# Nanobody substitutions against an MmcQ/YjbR family DNA-binding protein

Target, a bacterial MmcQ/YjbR family DNA-binding protein: MDGDQVRNWLRGQPGASETTPFGPDALVYKVGGKMFAVTPLDGSTVTLKCDPGWASVLRAQHSQITPGYHTNKRHWNTVRIDAALPSDLVLEMLEHSYTLVVDSLSRPARSRLRSSS

Starting nanobody, numbered sequentially along the chain: QVQLVESGGGLVQAGDSLRLSCAASGRPSRVDITGWFRQALGKEREFVAVITQMRGSTYYTDSVKGRFTISRDNAKNTVYLQMNSLKPEDTAVYYCARSFYYNSDDGDGLVAKYYWGQGTQVTVSS

A model of the two together, with the target as the first chain:
Amino acid sequence: MDGDQVRNWLRGQPGASETTPFGPDALVYKVGGKMFAVTPLDGSTVTLKCDPGWASVLRAQHSQITPGYHTNKRHWNTVRIDAALPSDLVLEMLEHSYTLVVDSLSRPARSRLRSSS
Amino acid sequence: QVQLVESGGGLVQAGDSLRLSCAASGRPSRVDITGWFRQALGKEREFVAVITQMRGSTYYTDSVKGRFTISRDNAKNTVYLQMNSLKPEDTAVYYCARSFYYNSDDGDGLVAKYYWGQGTQVTVSS
């Protein structure tokens, strides 16, 4: 997957919003008011929420996957988007992040997502 | 509370096979990660293999690649570790672990914690 494909996928998720709360250099994707992805404008990386055990395994096996930019957030990986990562791995990480955040929402908030789709 | 029960450990000879089972009492969510870890005497616990619930993707530590296979049976809520070509270096207590998630009061959203089984001993003699 390239940066445009990643961004299109993020925008396409039920209830997803795109904002620039940290200034113009980064796009932040939220669902139910909670962040599930951050990407620079050039699409060079994506920062995603991740199970910390899986995150540790992924970092050990892929140099493109590093800890998220916040050192105290064990649950975030930064993924370099290049041709060497399998597209199905990138897609699983995207789905995992979105699902983790949706599962963290209140029952009314989750119900609103299903109703609006 | 999820309970995890490992079984299938034992004493075997180098080159033998064993199959470990991890039976869980609760249904996994699609974001769960289940895995096998091991701890040899006097060493720290190390990652062996994990499987994702969402897509069934598998990951292995380098020393077991090609010899061990993790798999799941969702109907039985059970995860397996097939261990082939066992070596004395594989001697350890093998633990099953599953992630679960709860909302953090500190505003980070979902935070993972792990349920651990009691462990099953695998001993490989030369």

None of these nanobodies was made or assayed, so all structures and binding effects are predictions.

Design 1. N103K + V111I + Y114D altered CDR3 of the starting nanobody, the initial baseline. N103 had hydrogen-bonded to the backbone of target S104, V111 had rested against target H75, and Y114 had hydrogen-bonded to target D51 and the G53 backbone. The design was predicted to bind more weakly. K103 kept the backbone bond, but I111 and D114 made no stable contact. Aspartate probably cannot match the reach of tyrosine and may be repelled by target D51.

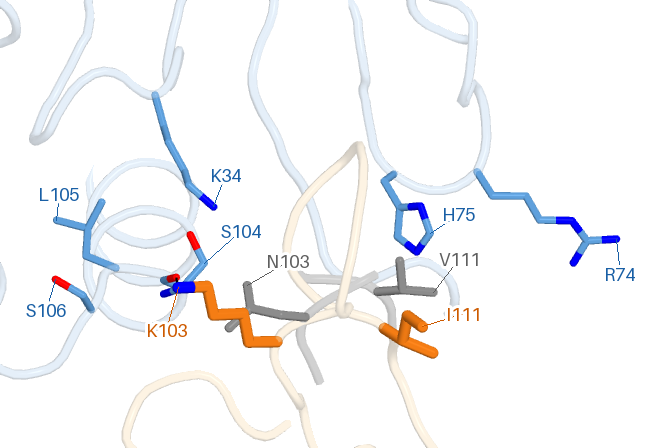
N103K and V111I near target H75 and S104, with old side chains in gray, new ones in orange and target residues in blue. Throughout, dashed lines are the polar contacts of just the one model drawn; the text goes by what most predictions agree on, which may be fewer bonds.

Design 2. I33W + Y101R + L110R replaced CDR1 residue I33, which lay against target D51 and W54, and two CDR3 residues. Y101 had hydrogen-bonded to target D51 and touched L100; L110 had contacted target L100, D103 and S104, with its backbone bonded to K49. Predicted binding was much weaker, and no reliable complex emerged. Added bulk or charge beside these nonpolar contacts could be responsible.

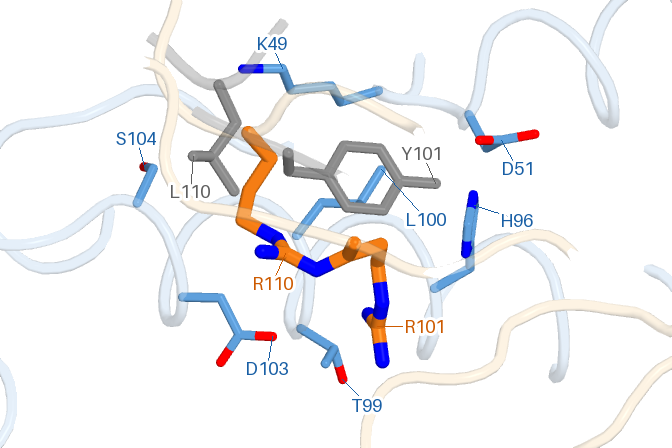
L110R and Y101R with target K49, D51, L100 and S104.

Design 3. S99I exchanged a CDR3 serine that hydrogen-bonded to target D51. This substitution alone was predicted to make the nanobody bind much more weakly, leaving its placement uncertain. Isoleucine has no hydroxyl to offer the carboxylate and may also crowd it.

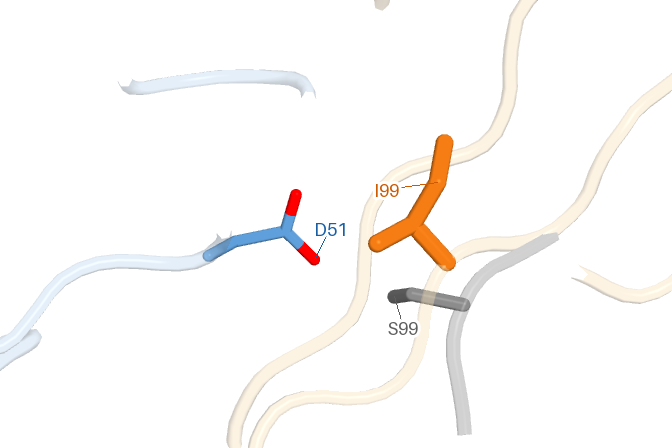
S99I beside target D51, overlaid on the baseline pose.

Design 4. R30H + V31R + Y101M changed CDR1 and CDR3. R30 had grazed target T99, V31 had sat against target T99 and L100, and Y101 had engaged target D51 and L100. The model predicted far weaker binding, without a dependable pose. Methionine cannot reproduce the tyrosine's bond to D51, and arginine may be too long for position 31, though neither effect was isolated.

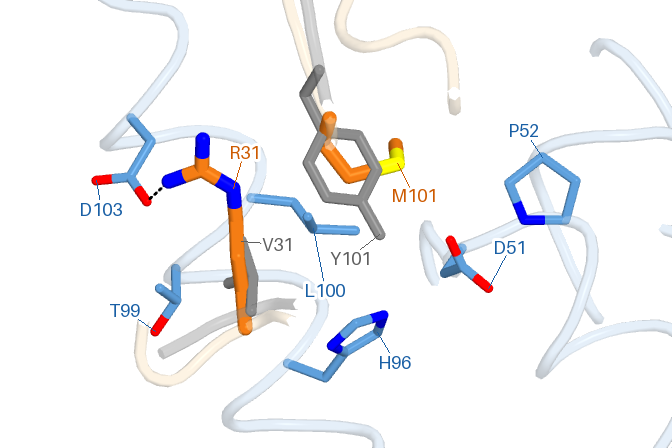
V31R and Y101M with target D51, H96, T99 and L100.

Design 5. S57H + S99Y + L110E removed serines that hydrogen-bonded to target E92 (from CDR2) and D51 (from CDR3), along with the leucine lying against target L100, D103 and S104. The design was expected to bind much more weakly and could not be placed with confidence. Rings may not fit where the serines sat, and glutamate would bring negative charge close to target D103.

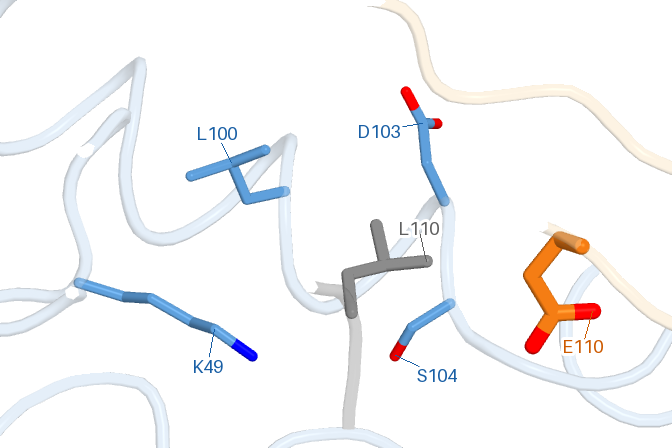
L110E with target K49, L100, D103 and S104, overlaid on the baseline pose.

Design 6. M54N + R55N + S99Y combined replacement of the serine at target D51 with two CDR2 substitutions. M54 had lain along target E95, H96 and T99, while R55 had touched target L91 and E92 and formed a salt bridge with E95. A large loss of affinity was predicted, with no trustworthy pose. Short, neutral asparagines would probably forfeit both the packing and the charge pairing, although S99Y could itself account for the loss.

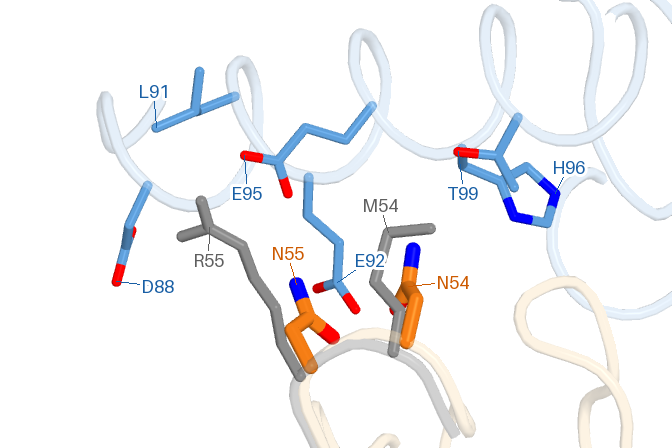
M54N and R55N with target E92, E95, H96 and T99, overlaid on the baseline pose.

Design 7. I33N placed an amide where isoleucine had contacted target D51 and W54. The nanobody was predicted to bind far more weakly, and its orientation was unresolved. Since nothing else changed, position 33 appears to need a nonpolar side chain, plausibly to cover the target's tryptophan ring.

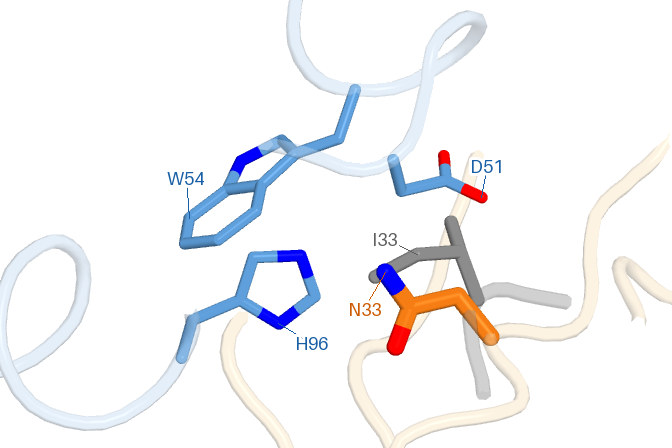
I33N with target D51, W54 and H96.

Design 8. V31N + F100L + Y114D altered the valine on target T99 and L100, a CDR3 phenylalanine without lasting target contact, and the tyrosine bonded to target D51 and G53. Computed binding fell sharply, and no credible complex formed. Y114D, shared with design 1, was a plausible cause, but the contributions could not be separated.

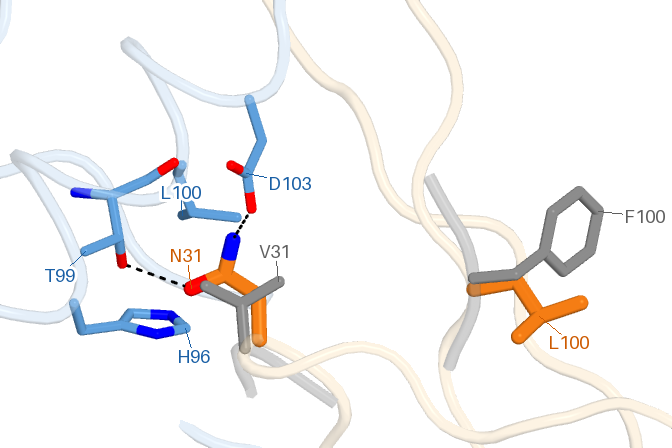
V31N and F100L with target H96, T99, L100 and D103.

Design 9. N103K alone replaced the asparagine bonded to the backbone of target S104. This design was predicted to bind more tightly and became the baseline. The contacts did not explain the gain: the bond was no longer seen, and the lysine lay near the like-charged target R110. The result suggested that the loss in design 1 came from V111I, Y114D or both.

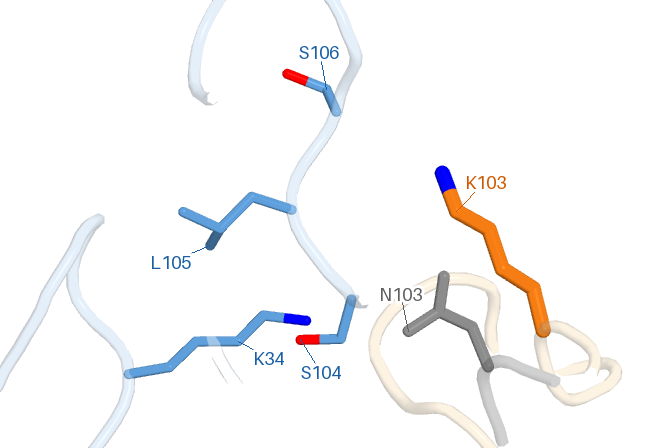
N103K with target K34, S104, L105 and S106.

Design 10. M54S + Y101H + Y114S, made on the N103K baseline, shortened the methionine on the target's E95–T99 helical stretch and replaced the tyrosines bonded to target D51. Much weaker binding was predicted, with no well-defined pose. Histidine and serine can donate hydrogen bonds, but may fall short of a carboxylate that tyrosine reached.

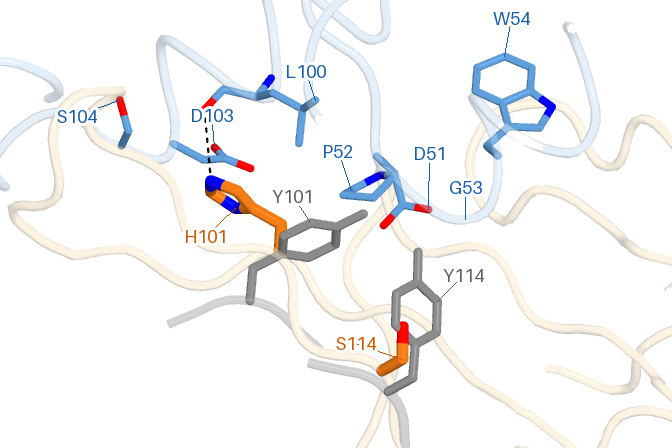
Y101H and Y114S with target D51, G53 and L100.

Design 11. R30Y + Y59N + Y114A changed the arginine resting on target T99, the CDR2 tyrosine covering target W54, V57 and L58, and the tyrosine bonded to target D51 and G53. The design was modelled as binding far more weakly and lacked a reliable pose. Asparagine would probably cover the hydrophobic patch poorly, and an alanine side chain cannot hydrogen-bond.

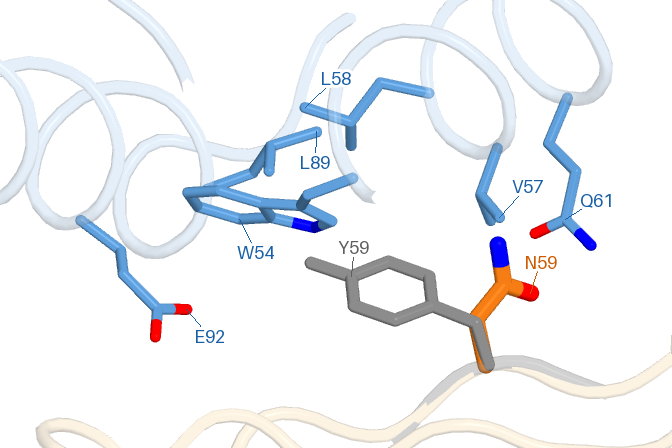
Y59N with target W54, V57 and L58, overlaid on the baseline pose.

Design 12. R30Y + V31I + Y59M again replaced R30 at target T99 and Y59 at the hydrophobic patch, together with V31, which in this baseline touched target H96, T99 and L100. It was predicted to bind more weakly. Y30 only brushed target E95 and T99, I31 lost H96, and M59 retained the patch while reaching target Q61. The binder's Y60 backbone lost its bond to Q61, although binder R55 gained a salt bridge to target D88. Looser CDR1 packing may have contributed.

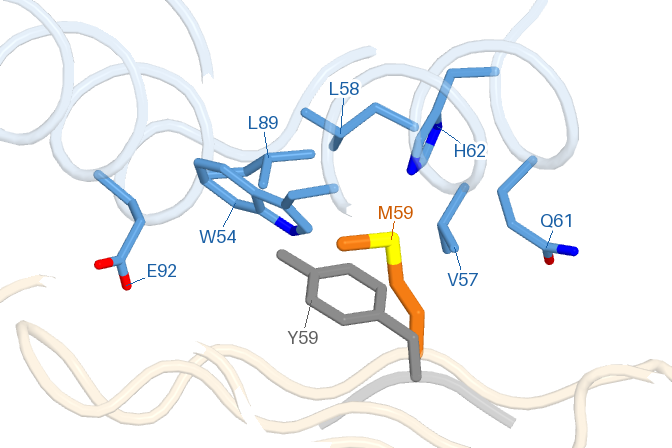
Y59M with target W54, V57, L58 and Q61.

Design 13. V31N + D32S + F100N replaced the valine on target H96, T99 and L100 and two binder residues with no persistent target contact. The design was predicted to bind much more tightly, and all three substitutions joined N103K in the baseline. N31 preserved the packing and added hydrogen bonds to target H96, T99 and D103, while the binder's D108 backbone bonded to target K49. S32 and N100 made no stable contact. A compact amide seems well suited to this partly polar surface, but V31N had not rescued design 8, and its partners may have helped by shaping the loops.

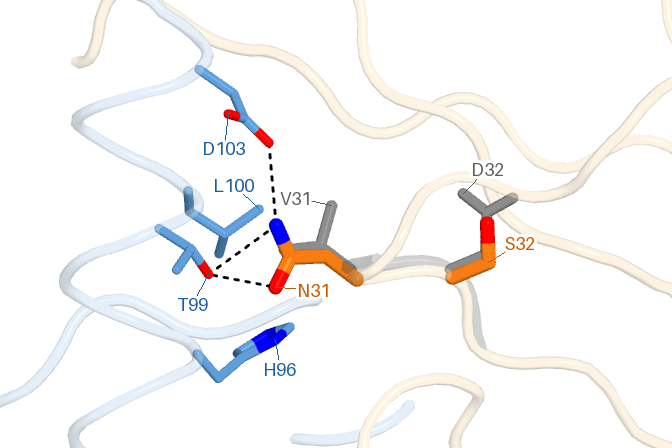
V31N and D32S with target H96, T99, L100 and D103.

Design 14. N31W replaced the asparagine now hydrogen-bonded to target H96, T99 and D103. Predicted binding weakened greatly. Tryptophan packed against target T99, L100 and D103 and kept a bond to D103, but lost H96 and the bond to T99. Well-placed polar groups therefore seemed to matter more here than a large surface.

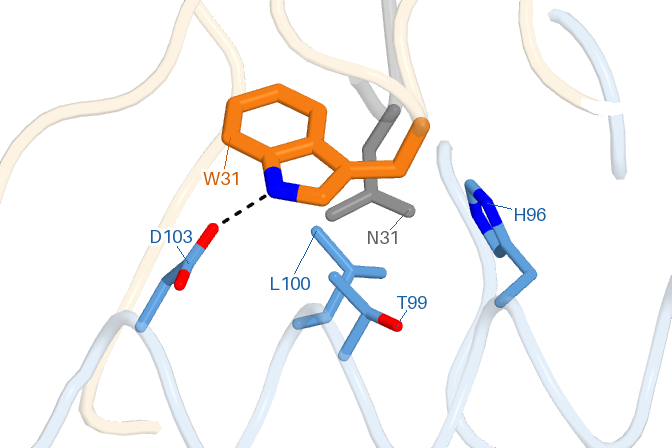
N31W with target H96, T99, L100 and D103.

Design 15. G109S added a side chain to a CDR3 position that only skimmed target K34, K49 and S104. Predicted binding was essentially unchanged, and the substitution was not retained. Serine made the same marginal contacts, while the neighboring D108 backbone lost its bond to target K49. This peripheral position apparently had room for serine but little use for it.

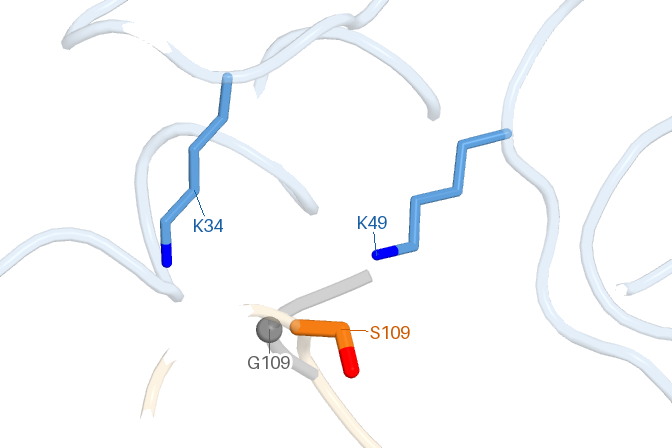
G109S near target K34 and K49.

Design 16. R30F replaced an arginine that, in the current baseline, rested on target T99 and formed a salt bridge with target D103. The design was predicted to bind much more weakly. Phenylalanine kept the T99 contact but not the salt bridge, suggesting that the positive charge was important.

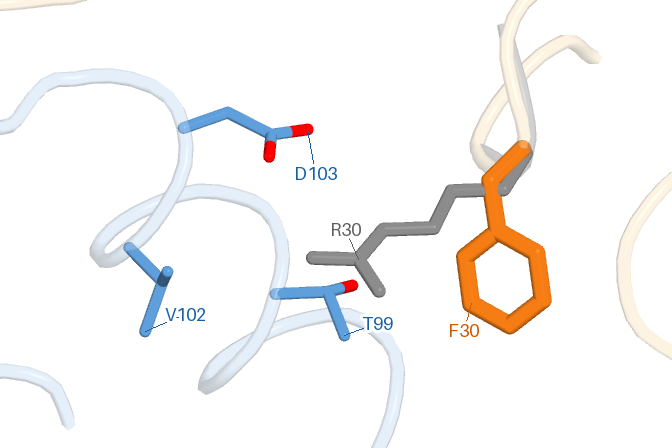
R30F with target T99, V102 and D103.

Design 13 was the best overall. Carrying V31N + D32S + F100N + N103K, it had a confidently modelled interface and was predicted to bind much more tightly than the starting nanobody.

Final sequence: QVQLVESGGGLVQAGDSLRLSCAASGRPSRNSITGWFRQALGKEREFVAVITQMRGSTYYTDSVKGRFTISRDNAKNTVYLQMNSLKPEDTAVYYCARSNYYKSDDGDGLVAKYYWGQGTQVTVSS

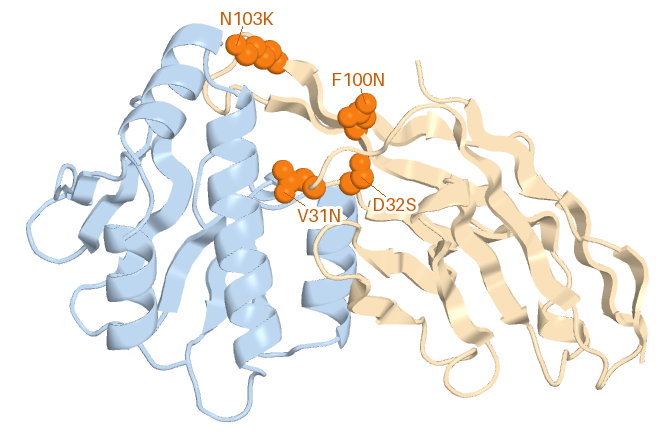
The final complex, with the target in pale blue, the binder in pale orange and substituted side chains as orange spheres.

The predictions favor a binder that supplies hydrogen-bond donors to the target's acidic residues and covers the nonpolar surface between them. Target D51 is met by the hydroxyls of binder S99, Y101 and Y114, and target W54, V57 and L58 by the nonpolar surfaces of binder I33, F47, V50 and Y59. Along the target helix from E92 to D103, the favored binder residues are a cationic R30 and a compact, polar N31, with T52 and S57 bonding to E92, R55 pairing with E95, and M54 packing alongside. In CDR3, binder L110 covers target L100, and lysine is preferred to asparagine at 103 for reasons the contacts leave unclear.

Single substitutions argue most directly against phenylalanine at binder position 30, tryptophan at 31, asparagine at 33 and isoleucine at 99. The predictions also disfavor replacing Y59, Y101 or Y114, shortening M54 or R55, and placing a charge at 110, although those changes were examined only in combination.